Target, PII uridylyl-transferase from Pandoraea (possibly one domain of it): MHGCQLTFYTQQNHRHGHQPVAEWIMSEVRQLGIRGATLFVGTEGIDHVGKRHAARFFELAEQPIEVVLAITDEEAERLLDVIRAQRVHVFYTRFPIEFGMLGDG

Starting nanobody (VHH): QWQLVESGGGLVQAGGSLRLSCTASGFTVGSLYMAWYRQTAGNEREWVAFIKRDGSIAYAKSVKGRFTISRDNAKNTVYLQMNSLKPEDTAVYYCATLGRPNPWTPSKTYWGQGTPVTVSS

A model of the two together, with the target as the first chain:
């Protein structure tokens, strides 16, 4: 299959309403029937202003989080549409991929 | 076979109201992420409102406070109540499902045929 890898970069303390943005994105993905999302929780990161974020320093709210999807382009447009429509501010990257399931079926 | 059929469009004067209906057959709207979109000639379809599987609702900024999305599971129907209509609300209104009706259906947006709305000044 051809599609894209869509990656959202956020932190545990970045929220949309009552939820962290990453959890909100995962909920939207499920409600849209999109498959293949993985949530990665980082132990440390350096943000765009050089601030260090690490889970081991009792600042769990600044824990870096990535939501990564390998999806069709139509699914990516649908997800980005619903995020934009609801005015959620999140950094993302997108690049074209070939993806599939190995094995029979 | 599953379908979405919109109705309730027409001609109305500015300041008036219309209620659009979208009736589904072959699947249940209460289990899906449902939407209204609209399209003017020569433009891309524009999002108007969502009603999600969990019942949460979102509106485009241009219609918030004037339009209300709802659904009636007994009638398998999603509604768009449009109040305080303006000439810029003139468009063809489309109902859509953003979820899959079943696991074997491709993951994409599924559209009704549309219902035209004209708001005269």
């Amino acid at each position: 299959m051809h599609g894209c890898q869509l990656t959202f970069y956020t932190q545990q303390n970045h929220r949309h309403g009552h939820q962290p943005v990453a959890e909100w994105i995962m909920s939207e993905v499920r409600q849209l029937g999109i498959r293949g999302a993985t949530l990665f929780v980082g132990t440390e990161g350096i943000d765009h202003v050089g601030k260090r974020h690490a889970a081991r320093f009792f600042e769990l709210a600044e824990q870096p989080i990535e939501v990564v999807l390998a999806i069709t382009d139509e699914e990516a447009e649908r997800l980005l549409d619903v995020i934009r429509a609801q005015r959620v501010h999140v950094f993302y990257t997108r690049f074209p991929i070939e993806f599939g399931m190995l094995g029979d079926g | 076979q599953w379908q979405l059929v919109e109705s309730g469009g027409g001609l109305v004067q500015a300041g008036g109201s219309l209620r659009l209906s979208c009736t589904a057959s072959g699947f249940t709207v209460g289990s899906l992420y449902m939407a209204w979109y609209r399209q003017t000639a020569g433009n891309e379809r524009e999002w108007v409102a969502f009603i999600k599987r969990d019942g949460s609702i979102a509106y485009a900024k241009s219609v918030k406070g004037r339009f209300t999305i709802s659904r009636d599971n007994a009638k398998n129907t999603v509604y768009l109540q449009m109040n305080s209509l303006k000439p810029e609300d003139t468009a063809v209104y489309y109902c859509a499902t953003l979820g899959r009706p079943n696991p074997w259906t491709p993951s994409k947006t599924y559209w009704g045929q549309g219902t035209p709305v004209t708001v005269s000044s």

The site is mostly helical: target E28, Q31 and L32 form one patch, and target E74, E75, R78, V82, A85 and Q86 another, with R35 on a nearby loop. Numbering is sequential along each chain, not by an antibody scheme. All structures and binding effects here are computed predictions rather than measurements.

## Design 1: Y59N

For Y59N, the model expects binding to fall. Binder Y59, in CDR2, has no stable target contact, yet the asparagine variant cannot be placed reliably. The contacts don't explain the loss, and the starting design remains the running best.

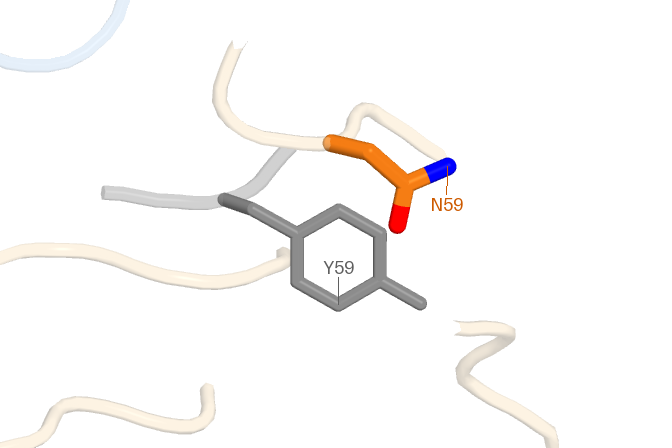
Y59N, with no target residue near enough to draw; close-ups show old side chains in gray, new ones in orange and target residues in blue. Dashes in these pictures mark polar contacts in a single prediction; a bond that most other predictions lack is treated as absent in the text.

## Design 2: F50P and R100D

On this prediction, F50P with R100D would make binding much stronger. In CDR2, F50 lay against target V82, A85 and Q86. In CDR3, R100 formed a salt bridge with target E75 but sat near the positive target R35. Neither replacement makes a lasting contact.

The binder shifts: its Y37 meets target D81, and its E44 pairs with target R84 while approaching the like-charged E77. Binder Y33 loses its contacts with target E28, V82 and Q86. Relieved repulsion and better seating may both contribute, but neither mutation is isolated. Both carry forward.

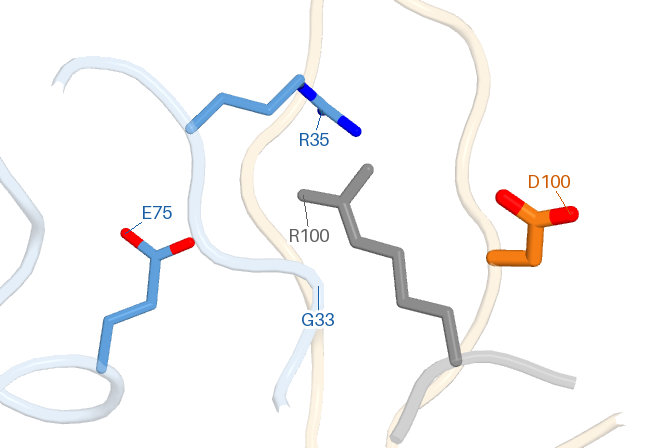
R100D with target G33, R35 and E75.

## Design 3: K52T

The change is K52T, and the predicted verdict is strongly destabilizing for binding. In CDR2, K52 forms a salt bridge with target E28 and rests against Q31. Threonine is short and neutral, so it probably cannot stand in, and the model finds no convincing placement.

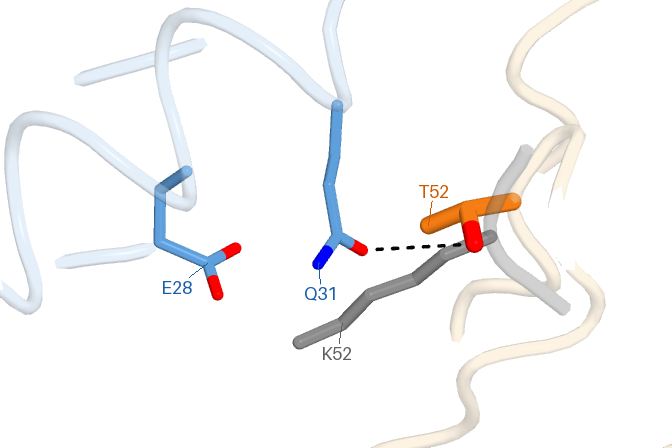
K52T with target E28 and Q31.

## Design 4: P101I and P103Q

For P101I with P103Q, the model expects binding to fall sharply. CDR3 position 101 makes no stable contact either way, while Q103 turns a glancing touch on target R35 into a backbone hydrogen bond. Elsewhere, binder E44 loses target R84 and binder A60 loses target A85. Removing two prolines may loosen the loop, costing more than the new bond returns.

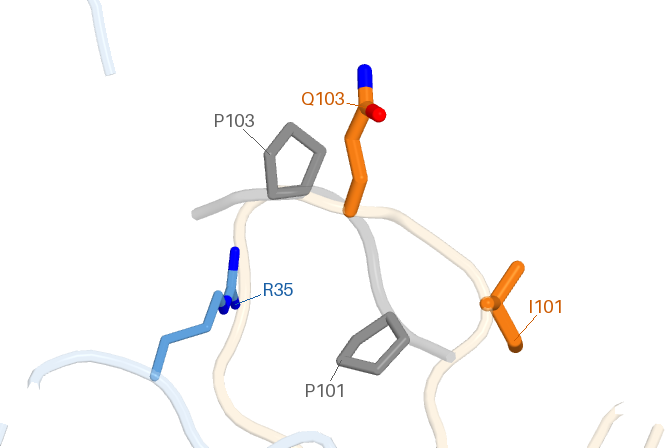
P101I and P103Q with target R35.

## Design 5: K52R and L98V

On this prediction, K52R with L98V would make binding much weaker, and the complex becomes uncertain. Arginine keeps the charge that pairs with target E28 but changes its geometry. Valine shortens a CDR3 side chain that lay against target L32 and R78. Either could be responsible.

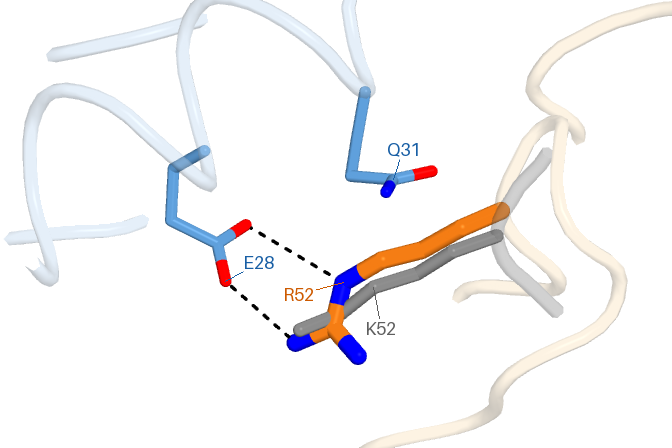
K52R with target E28 and Q31.

## Design 6: S107R

For S107R, the computed verdict is strongly destabilizing. In CDR3, S107 hydrogen-bonds to the backbone of target G33 and uses its own backbone to bond to target E75. The variant has no reliable pose, suggesting that arginine is too large for this spot.

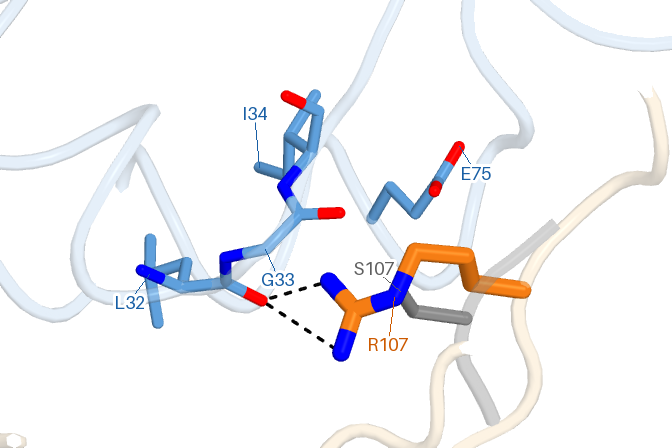
S107R with target L32, G33, I34 and E75.

## Design 7: G30S and P50F

With G30S and P50F, the model expects a large drop in binding. Neither G30 in CDR1 nor P50 in CDR2 holds a target contact, and the variant cannot be placed with confidence. Restoring phenylalanine might obstruct the shifted pose, or losing glycine might strain CDR1; the contacts don't settle it.

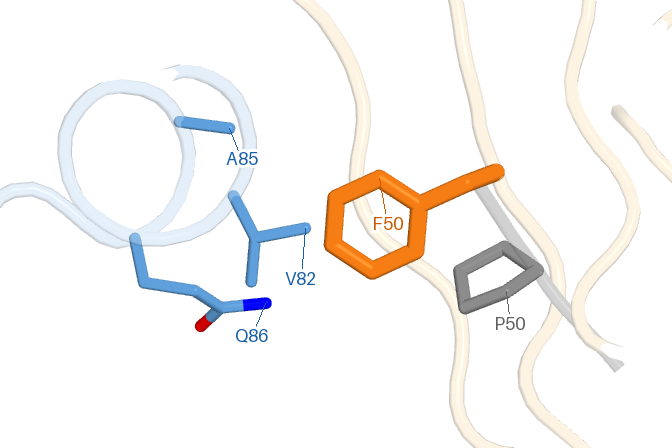
P50F with target V82, A85 and Q86.

## Design 8: Y33A and L98V

As modelled, Y33A with L98V would make binding much weaker. Y33 in CDR1 covers target Q31 and L32, while binder L98 meets target L32 and R78. Trimming both plausibly uncovers the hydrophobic L32, though no dependable pose emerges and their effects cannot be separated.

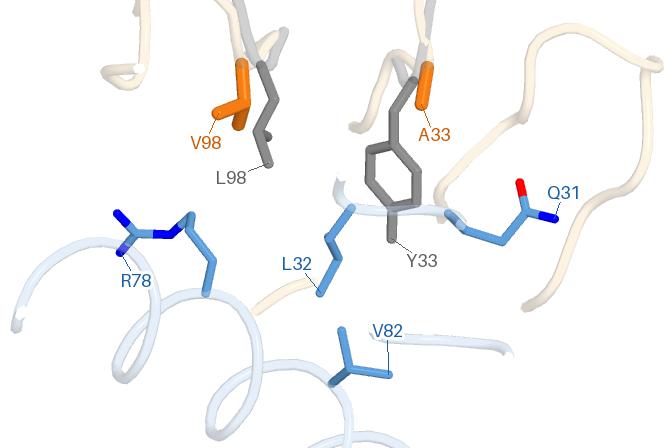
Y33A and L98V, overlaid on the earlier pose, with target Q31, L32, R78 and V82.

## Design 9: Y59S

The change is Y59S, and the predicted verdict is stabilizing. In the running best, binder Y59 makes a backbone hydrogen bond to target Q86, which serine only grazes. New hydrogen bonds join binder Y37 to target D81 and binder T109 to target R78.

Binder E44 loses both its attraction to target R84 and its repulsion from E77, and binder S107 loses its bond to target E75. The benefit therefore looks indirect, perhaps from the interface settling. Y59S joins the running best.

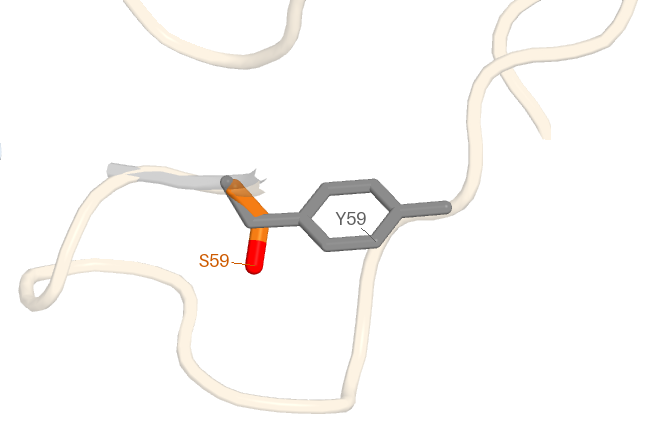
Y59S, with no target residue near enough to draw.

## Design 10: D54T

For D54T, the model expects binding to fall steeply. In CDR2, D54 sits against target Q31 and hydrogen-bonds to it through both backbone and side chain. Branched threonine probably cannot reproduce the carboxylate's fit to that amide, and the pose becomes uncertain.

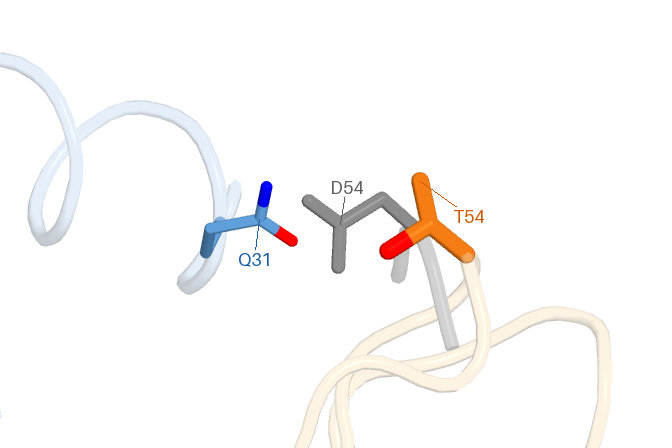
D54T, overlaid on the earlier pose, with target Q31.

## Design 11: R53K

On this prediction, R53K would leave binding about the same. Lysine keeps this CDR2 position's backbone bond and packing with target Q31. It loses arginine's bond to the Q31 backbone, while binder S107 gains contact with target E75. That side-chain bond seems dispensable, but the running best keeps R53.

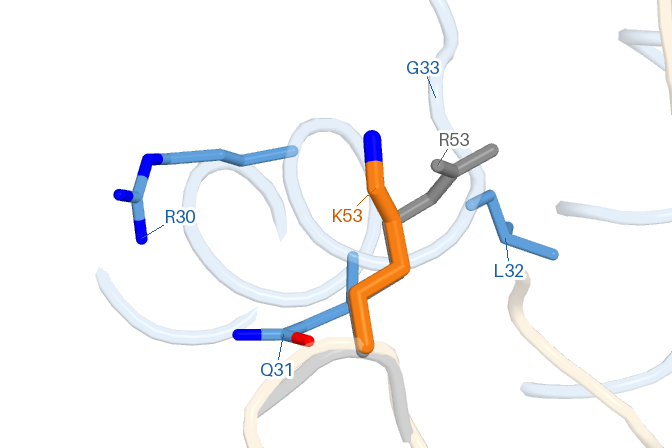
R53K with target R30, Q31, L32 and G33.

## Design 12: Y33D

For Y33D, the computed verdict is strongly destabilizing, with no trustworthy placement. The binder's aromatic ring over target Q31 and L32 becomes a short carboxylate. That likely sacrifices packing and puts an unwelcome negative charge near target E28.

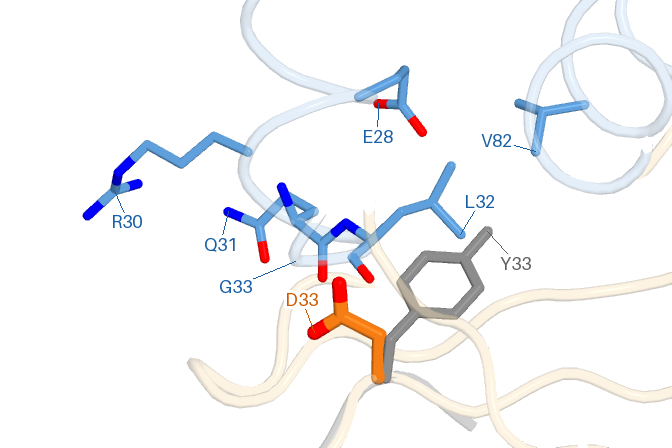
Y33D, overlaid on the earlier pose, with target residues including E28, Q31, L32 and V82.

## Design 13: D54P

With D54P, the model expects binding to drop heavily and cannot settle on a pose. Proline has neither a backbone NH nor a polar side chain, so it probably disrupts the binder's hydrogen bonds to target Q31. It may also distort CDR2.

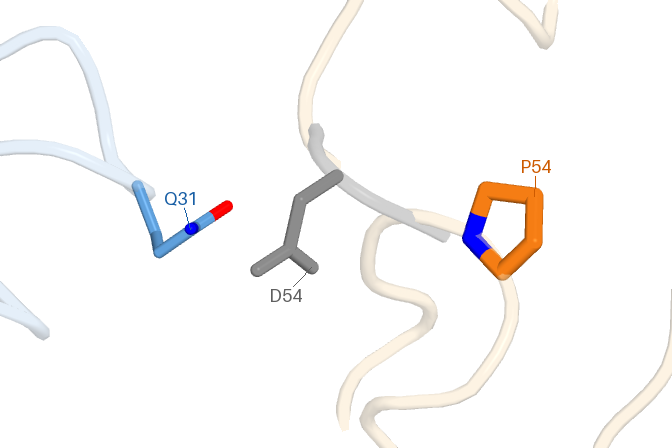
D54P, overlaid on the earlier pose, with target Q31.

## Design 14: L98F

On this prediction, L98F would make binding stronger. In the running best, binder L98 rests only against target R78, whereas phenylalanine reaches L32, I34, E75 and R78. The larger ring appears to fill space between the two helical patches, meeting hydrophobic side chains and the nonpolar stems of charged ones. L98F carries forward.

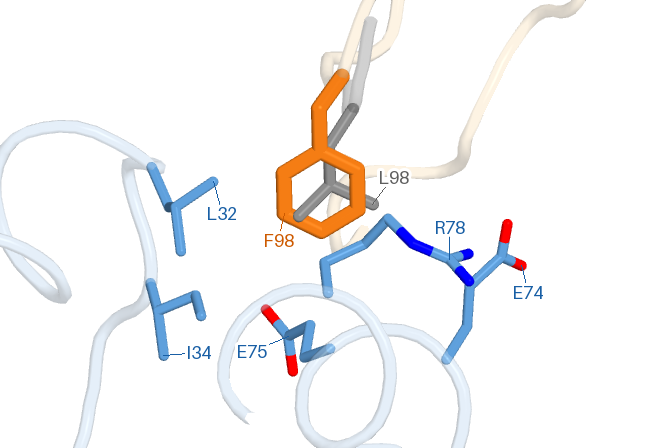
L98F with target L32, I34, E74, E75 and R78.

## Design 15: S59N

The change is S59N, and the predicted verdict is neutral. In the running best, binder S59 makes a backbone hydrogen bond to target Q86, and asparagine preserves it. Asparagine fared worse against tyrosine in the starting design, so its effect may depend on the surrounding sequence and pose. S59 stays.

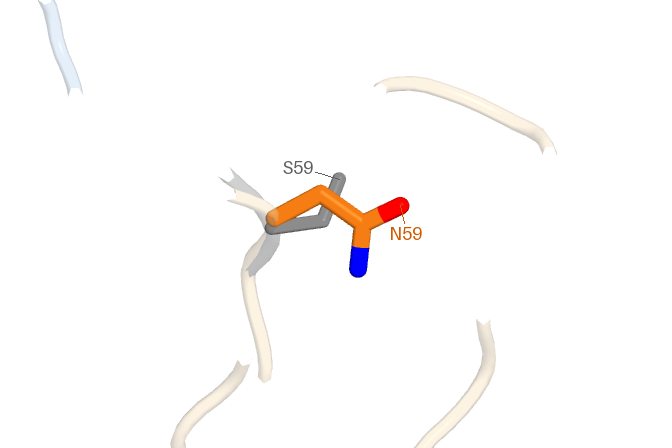
S59N, with no target residue near enough to draw.

## Design 16: R53K and K108R

For R53K with K108R, the model expects binding to hold. Binder K53 again retains the backbone bond and packing with target Q31, and CDR3 position 108 only brushes target E74 with either residue. Both swaps conserve charge and apparently disturb little. Neither is kept.

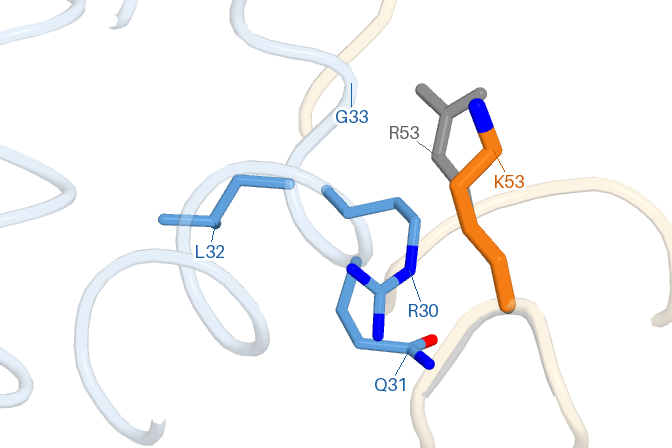
R53K with target R30, Q31, L32 and G33.

## Design 17: D54W

As modelled, D54W would make binding much weaker, with no credible pose. Tryptophan may crowd target Q31, but threonine and proline also fared badly at this binder position, so losing aspartate's hydrogen bonding is the simpler inference.

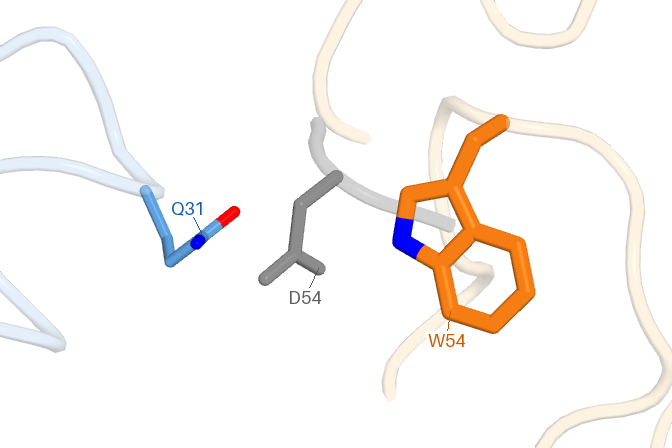
D54W, overlaid on the earlier pose, with target Q31.

## What the predictions favor

The overall best is design 14, which carries F50P, Y59S, L98F and R100D. Its interface is confidently modelled, and it is predicted to bind far better than the start.

Final sequence: QWQLVESGGGLVQAGGSLRLSCTASGFTVGSLYMAWYRQTAGNEREWVAPIKRDGSIASAKSVKGRFTISRDNAKNTVYLQMNSLKPEDTAVYYCATFGDPNPWTPSKTYWGQGTPVTVSS

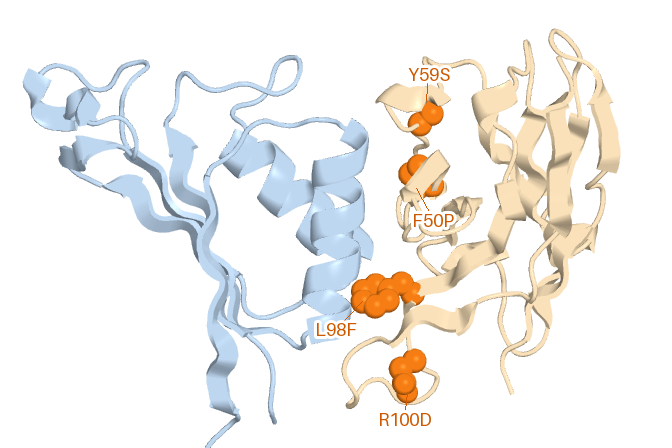
The final complex, with the target pale blue, the binder pale orange and the mutated side chains as orange spheres.

The predictions favor a binder that surrounds target Q31 and covers L32. That means an aromatic ring at binder position 33, lysine at 52 to pair with target E28, and aspartate at 54 for hydrogen bonding, while 53 accepts arginine or lysine. At binder position 98, phenylalanine links the two patches better than leucine.

Along the other patch, binder Y37 hydrogen-bonds to target D81, and binder T109 to target E74 and R78. Framework W47, A60 and K61 gather around target A85. These positions were never mutated, so their support comes from modelled contacts alone. Binder position 59 bonds through its backbone and takes serine or asparagine in the final setting.

The predictions also favor keeping binder P50 and D100 together, a small polar residue at 107, and the proline pair at 101 and 103. They argue against shortening K52, replacing D54, putting an acid at 33, or introducing a long positive side chain at 107.